# Binder design review: a DUF4404 family protein

The target was a DUF4404 family protein from a Myxococcales bacterium.

Target sequence: MPRKRLQEALDALHQQLESTEELGAEDREALVEAIKDIQKALSVSRTAPPSSEGALSRRVYSLIEDLESSHPKVADLLRNVSESLANLGI

Starting minibinder sequence: SPLNERVIREVREARRVVRENPELSGLDAVVRKLRQLRHAARAAGVDSDILRTIRRHQAALFDARNDEEYRAQLARILADLDRIEAEVRAA

Predicted starting complex, target first:
Amino acid sequence: MPRKRLQEALDALHQQLESTEELGAEDREALVEAIKDIQKALSVSRTAPPSSEGALSRRVYSLIEDLESSHPKVADLLRNVSESLANLGI
Amino acid sequence: SPLNERVIREVREARRVVRENPELSGLDAVVRKLRQLRHAARAAGVDSDILRTIRRHQAALFDARNDEEYRAQLARILADLDRIEAEVRAA
């Protein structure tokens, strides 16, 4: 259930990125890279712990702060991702 | 232009913040200043490569595990701040 909720949150974020035309290229690239890194962590984490404590979560939180005034819908979806990551202990 | 002059002022302030925060405990101050610089640069319409560079520095700071790695990232930031200032002045 927690992994499925995270995947659903990532899918919603990805879909929102496709429909947000005013998102700058560098913001879009940063979000795509974060999604990719979260998905990679999910596929590998069962046998190897993350190399640094909370780095991915801090990166997501920084993106929330970067985007909450200009793209509040994207920031809300990122907050769902952050909560889902916390539920998995990543 | 007044927007470009603001970017140059933000670059100079970012350089000061980096120099004043040489330990990992200062990470949040540096990230916040880089965010402020990026917002000013976006408002001035600078090249997207400059915006991308600033964002990558923000993200890379979170990968630092100790003061040594953090200072290495700060050194890269300082070098790119010099380049960004030169590019904005030439525009």

Every structure and change in binding described here was computed rather than measured.

## Trial 1: R55K

Introducing R55K into the binder decreased its predicted affinity for the target. The swap kept a positive charge on helix 3, but neither version could be placed reliably on the target, so no contact explained the loss. It was dropped.

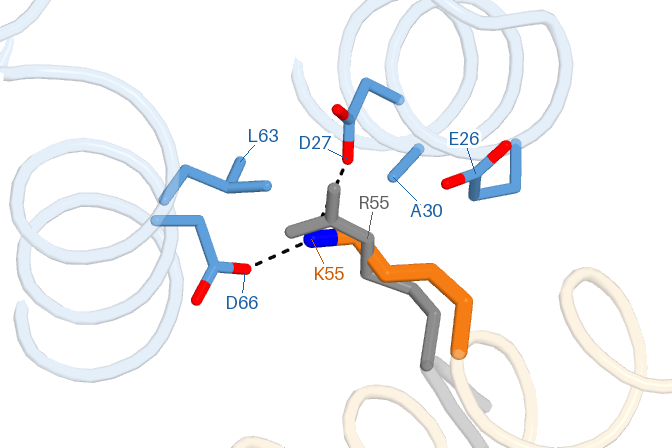
R55K is shown with target E26, D27, A30, L63 and D66, the old side chain in gray, the new in orange and the target's residues in blue. Dashes in these pictures mark polar contacts in a single prediction; a bond that most other predictions lack is treated as absent in the text.

## Trial 2: D63W

The model suggested that D63W left affinity lower than before. A small acid on helix 3 became a bulky aromatic, but with both complexes uncertain, the cause remained unknown. The binder kept D63.

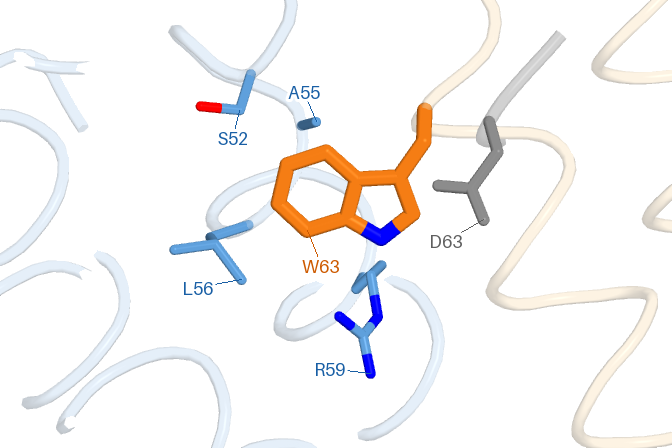
D63W is shown with target S52, A55, L56 and R59.

## Trial 3: R42M and L51Y

The change was R42M with L51Y, and the predicted effect was a looser hold. Helix 2 lost a charge and helix 3 gained a ring. Without a dependable structure or separate tests, neither swap could be blamed, and both were discarded.

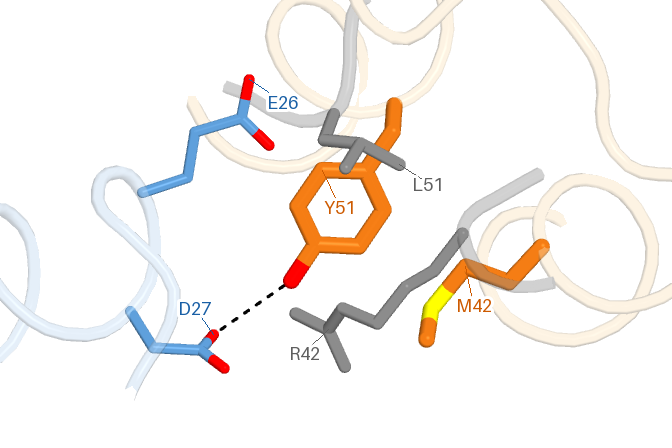
R42M and L51Y are shown with target E26 and D27.

## Trial 4: F62I

F62I left the binder's modelled hold looser than that of the parent sequence, the best design so far. A branched side chain replaced a ring on helix 3, but its contacts were unresolved before and after. F62 stayed.

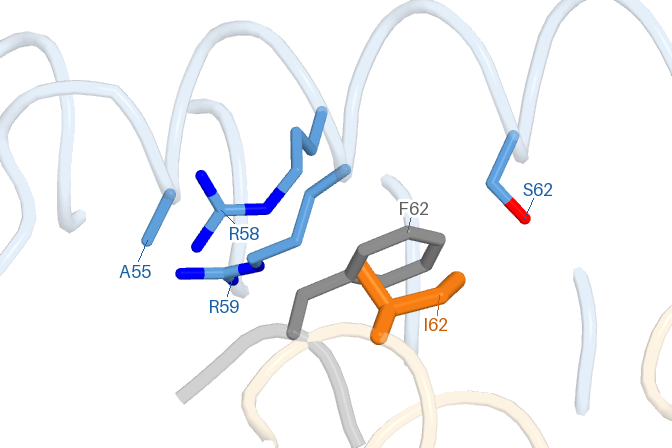
F62I is shown with target A55, R58, R59 and S62.

## Trial 5: R38K

Introducing R38K left predicted affinity about unchanged. This helix 2 swap preserved the charge, and the binder's placement remained uncertain. The starting design continued as the parent sequence.

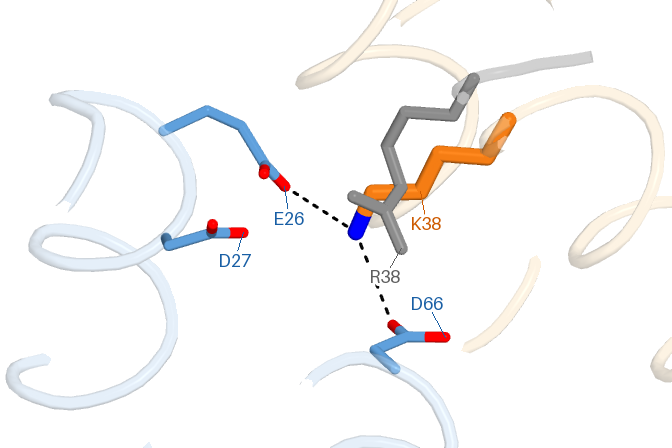
R38K is shown with target E26, D27 and D66.

## Trial 6: L27E

The model suggested that L27E left affinity higher than before. With leucine at this helix 2 position, the binder had no well-defined site; with glutamate, it formed a salt bridge to target R58. That charge pair, which leucine could not supply, probably helped fix its orientation. L27E was carried forward.

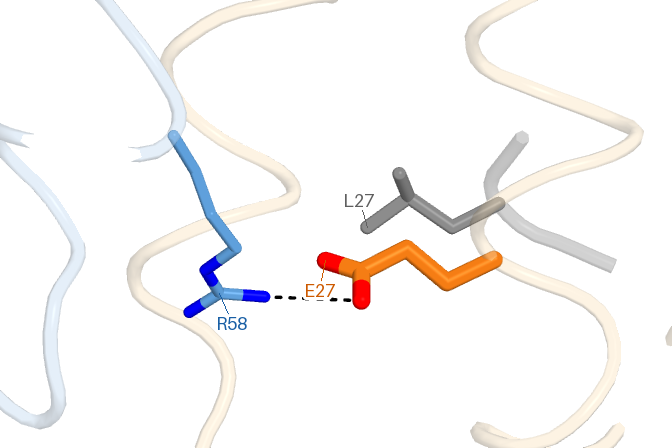
L27E is shown with target R58.

## Trial 7: R38Y and R55Y

The change was R38Y with R55Y, and the computed hold was far looser. In the parent sequence, both arginines formed salt bridges with target E26, D27 and D66, and binder R55 also rested against target A30. The variant had no reliable placement. Neutral rings probably suited this acidic patch poorly, although their effects could not be separated. Neither was kept.

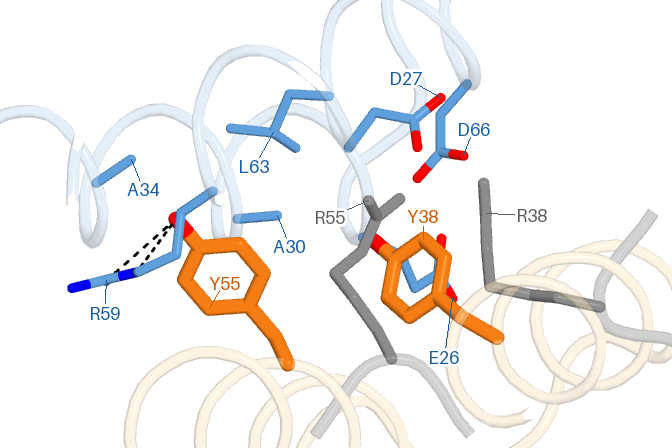
R38Y and R55Y are shown with target E26, D27, A30, A34, R59, L63 and D66.

## Trial 8: R38A and D63P

R38A with D63P left the predicted hold far looser than that of the parent sequence. Binder R38 had paired with the acidic patch, while D63 only grazed target A55; afterwards, the complex was uncertain. Alanine removed a charge and proline may have disrupted helix 3, so either could have been responsible. Both were dropped.

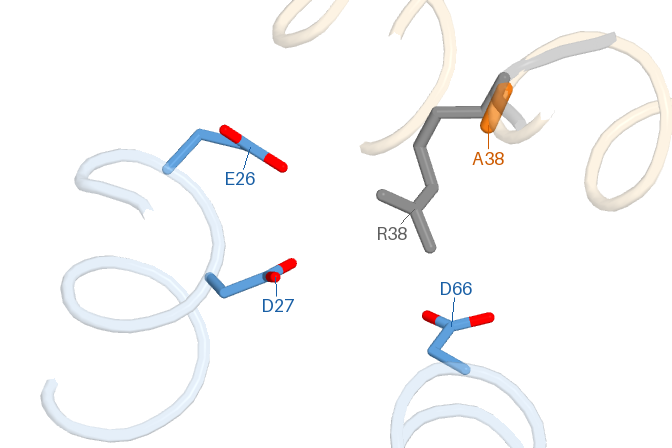
R38A is shown with target E26, D27 and D66, the variant superimposed on the earlier design's pose.

## Trial 9: D63F

Introducing D63F greatly decreased predicted affinity. The aspartate had only brushed target A55, yet with phenylalanine the binder lost its defined position. So slight a contact did not explain so large a loss. The swap was rejected.

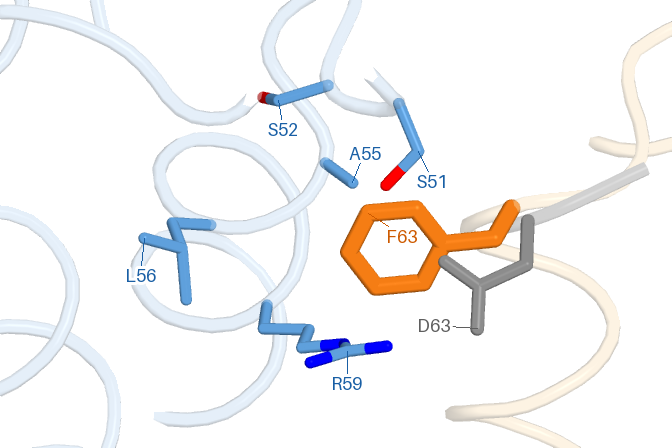
D63F is shown with target S51, S52, A55, L56 and R59, the variant superimposed on the earlier design's pose.

## Trial 10: R35Y

The model suggested that R35Y left affinity far lower than before. From helix 2, the arginine had hydrogen-bonded to target S62, lain against E65 and formed salt bridges with E65 and D66. Tyrosine gave no trustworthy complex, plausibly because these neighbouring acids needed a positive partner. The binder kept R35.

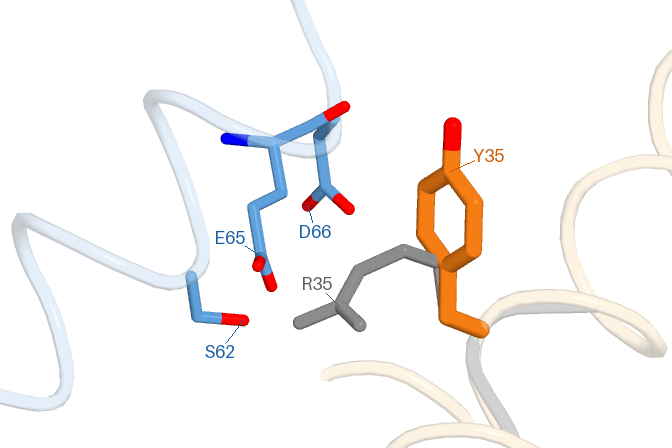
R35Y is shown with target S62, E65 and D66, the variant superimposed on the earlier design's pose.

## Trial 11: F62W

The change was F62W, and the predicted hold was neither appreciably tighter nor looser. Like phenylalanine, tryptophan lay against target A55, R58, R59 and S62, while binder R38 lost its salt bridge to target D27. The site appeared to accept a larger ring without benefiting from it, and F62 stayed.

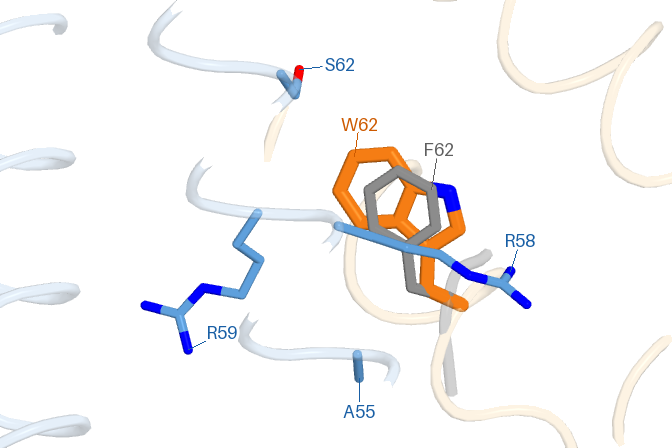
F62W is shown with target A55, R58, R59 and S62.

## Trial 12: F62I

F62I, now tried with binder E27 present, left the modelled hold looser than that of the parent sequence. Phenylalanine had covered target A55, R58, R59 and S62, whereas the isoleucine variant could not be placed with confidence. A flat ring probably fitted along the target's arginines better than a branched chain. The swap was again dropped.

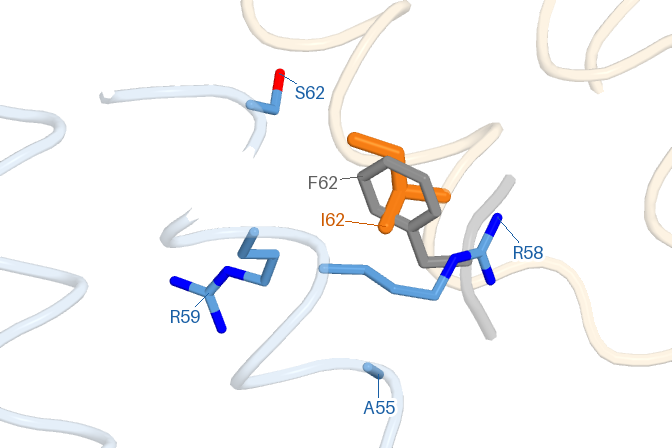
F62I is shown with target A55, R58, R59 and S62.

## Trial 13: S48N

Introducing S48N increased predicted affinity. The serine on helix 3 had made no consistent contact, while the longer asparagine just reached target A25 and E26. This light touch did not clearly account for the gain. S48N joined the parent sequence.

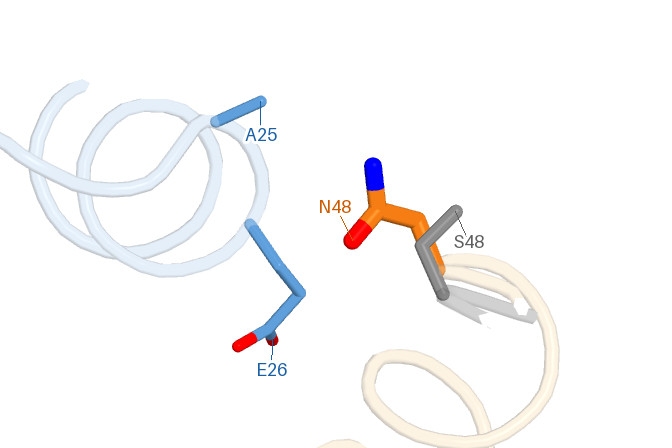
S48N is shown with target A25 and E26.

## Trial 14: E27A

The model suggested that E27A left affinity far lower than before. The glutamate's salt bridge to target R58 disappeared, alanine made no lasting contact, and binder D28 lost its own bridge to R58. Since leucine had also done worse than glutamate, the benefit seemed to come from the acid itself, beyond merely removing a large hydrophobic group. E27 was retained.

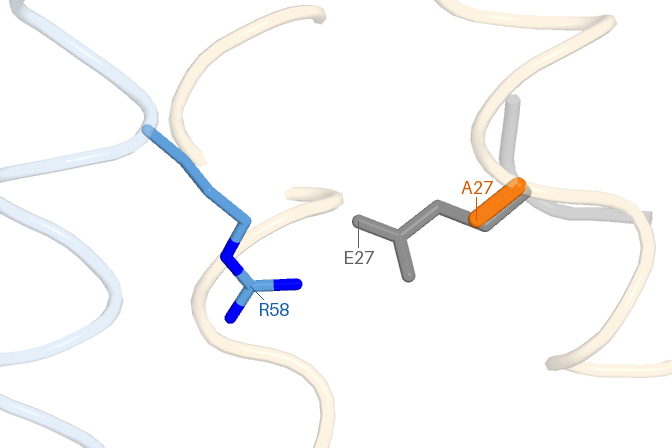
E27A is shown with target R58.

## Trial 15: R35K and A59D

The change was R35K with A59D, and the predicted effect was a tighter hold. Binder K35 preserved the salt bridges to target E65 and D66 and the hydrogen bond to S62, adding one to the S62 backbone but giving up the packing against E65. On helix 3, binder D59 lay against target R59, as alanine had, and also formed a salt bridge with it. Binder R38 lost its bridges to target E26 and D27.

The new charge pair was a plausible source of the gain, but neither swap was tested alone. Both were carried forward.

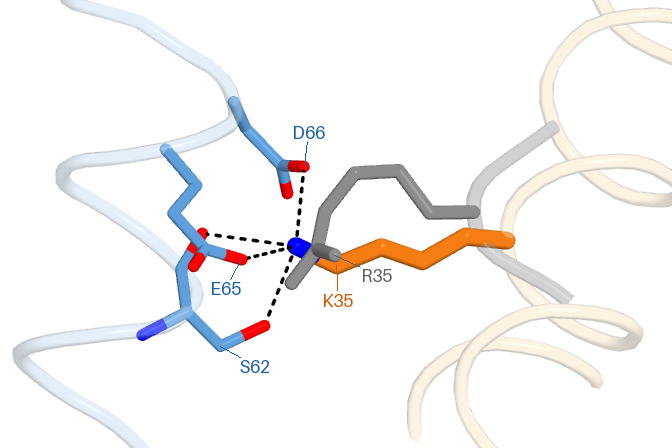
R35K is shown with target S62, E65 and D66.

## Trial 16: D63Y

D63Y left the computed hold tighter than that of the parent sequence. Aspartate had only skimmed target S52 and A55; tyrosine settled against both and against target R59, to which it also hydrogen-bonded. Binder F62 lost its contact with target S62.

Tyrosine's hydroxyl may explain why it helped where phenylalanine and tryptophan had hurt. Those rings were tried in earlier parent sequences, however, so the surrounding swaps could also have mattered. D63Y was kept.

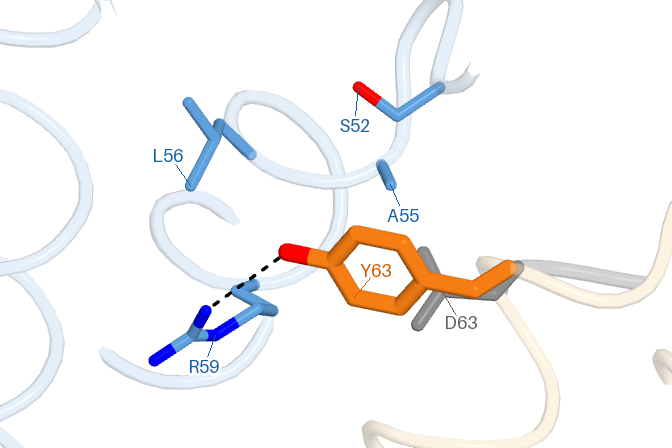
D63Y is shown with target S52, A55, L56 and R59.

## Trial 17: R55T

Introducing R55T greatly decreased predicted affinity. Arginine had packed against target E26 and A30 and formed salt bridges with E26, D27 and D66, whereas threonine scarcely reached E26. A new hydrogen bond from binder Q58 to target S62 did not compensate. Lysine had also fared worse in the starting design, suggesting that arginine's reach and broad guanidinium group mattered as well as its charge. R55 stayed.

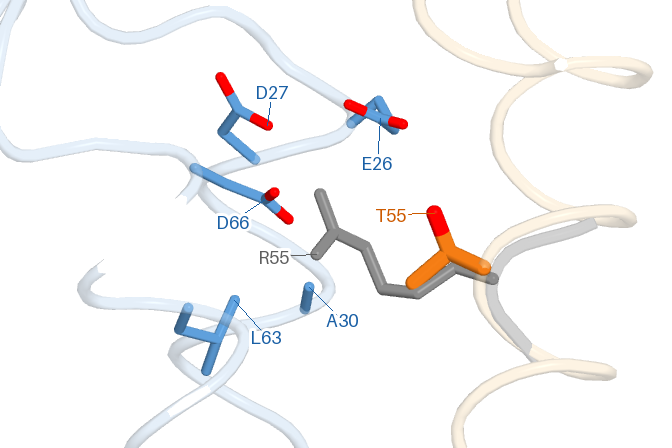
R55T is shown with target E26, D27, A30, L63 and D66.

## Trial 18: F62N

The model suggested that F62N left affinity far lower than before. Asparagine still met target A55 and R58 and added a hydrogen bond to R58, but lost phenylalanine's packing against target R59. Together with the isoleucine and tryptophan results, this pointed to a need for a broad aromatic surface. The swap was discarded.

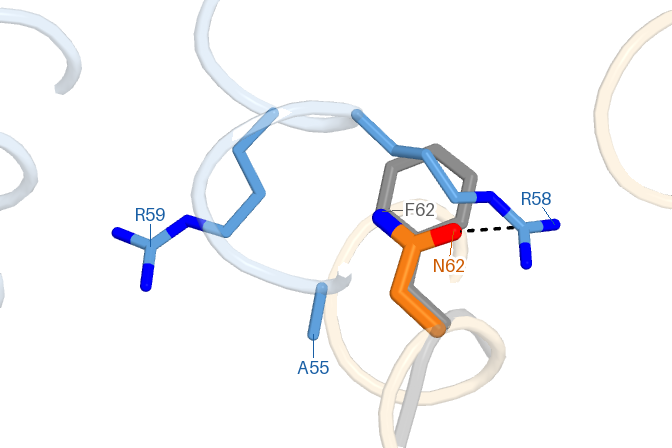
F62N is shown with target A55, R58 and R59.

## The design with L27E, R35K, S48N, A59D and D63Y

The best design came from trial 16. It was predicted to bind far better than the starting design, with a confidently modelled interface on binder helices 2 and 3.

Final sequence: SPLNERVIREVREARRVVRENPELSGEDAVVRKLKQLRHAARAAGVDNDILRTIRRHQDALFYARNDEEYRAQLARILADLDRIEAEVRAA

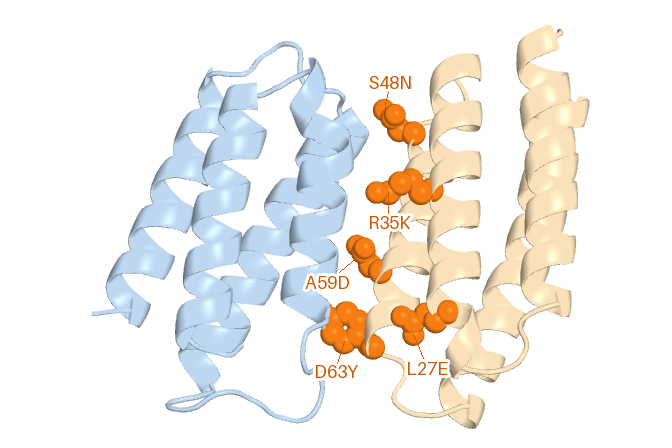
The final complex is shown with the target in pale blue, the binder in pale orange and side chains that differ from the start as orange spheres.

## What the target wanted from a binder

The predictions favored long, positive side chains facing the target's acids. Arginine at binder position 55 engaged target E26, D27 and D66, and lysine or arginine at 35 paired with target E65 and D66. In the final complex, binder R38 also bridged to target D66, R42 to target E26 and D27, R52 to target E29, and R56 to target E33, although R52 and R56 were never varied. Binder L51 rested against target E26, and asparagine was preferred to serine at nearby position 48.

Around the target's R58 and R59, the predictions favored acids combined with rings. Binder E27 and D28 paired with target R58, and binder D59 with target R59. Position 62 suited phenylalanine or tryptophan, and 63 suited tyrosine, which could both pack and hydrogen-bond.

The predictions argued against neutral replacements at binder positions 27, 35 and 55, and against losing the ring at 62. Lysine at 55 and phenylalanine or tryptophan at 63 also fared worse where tried. Removing the charge at 38 or 42, tyrosine at 51 and proline at 63 were disfavored only in paired swaps, so their individual costs remained unknown.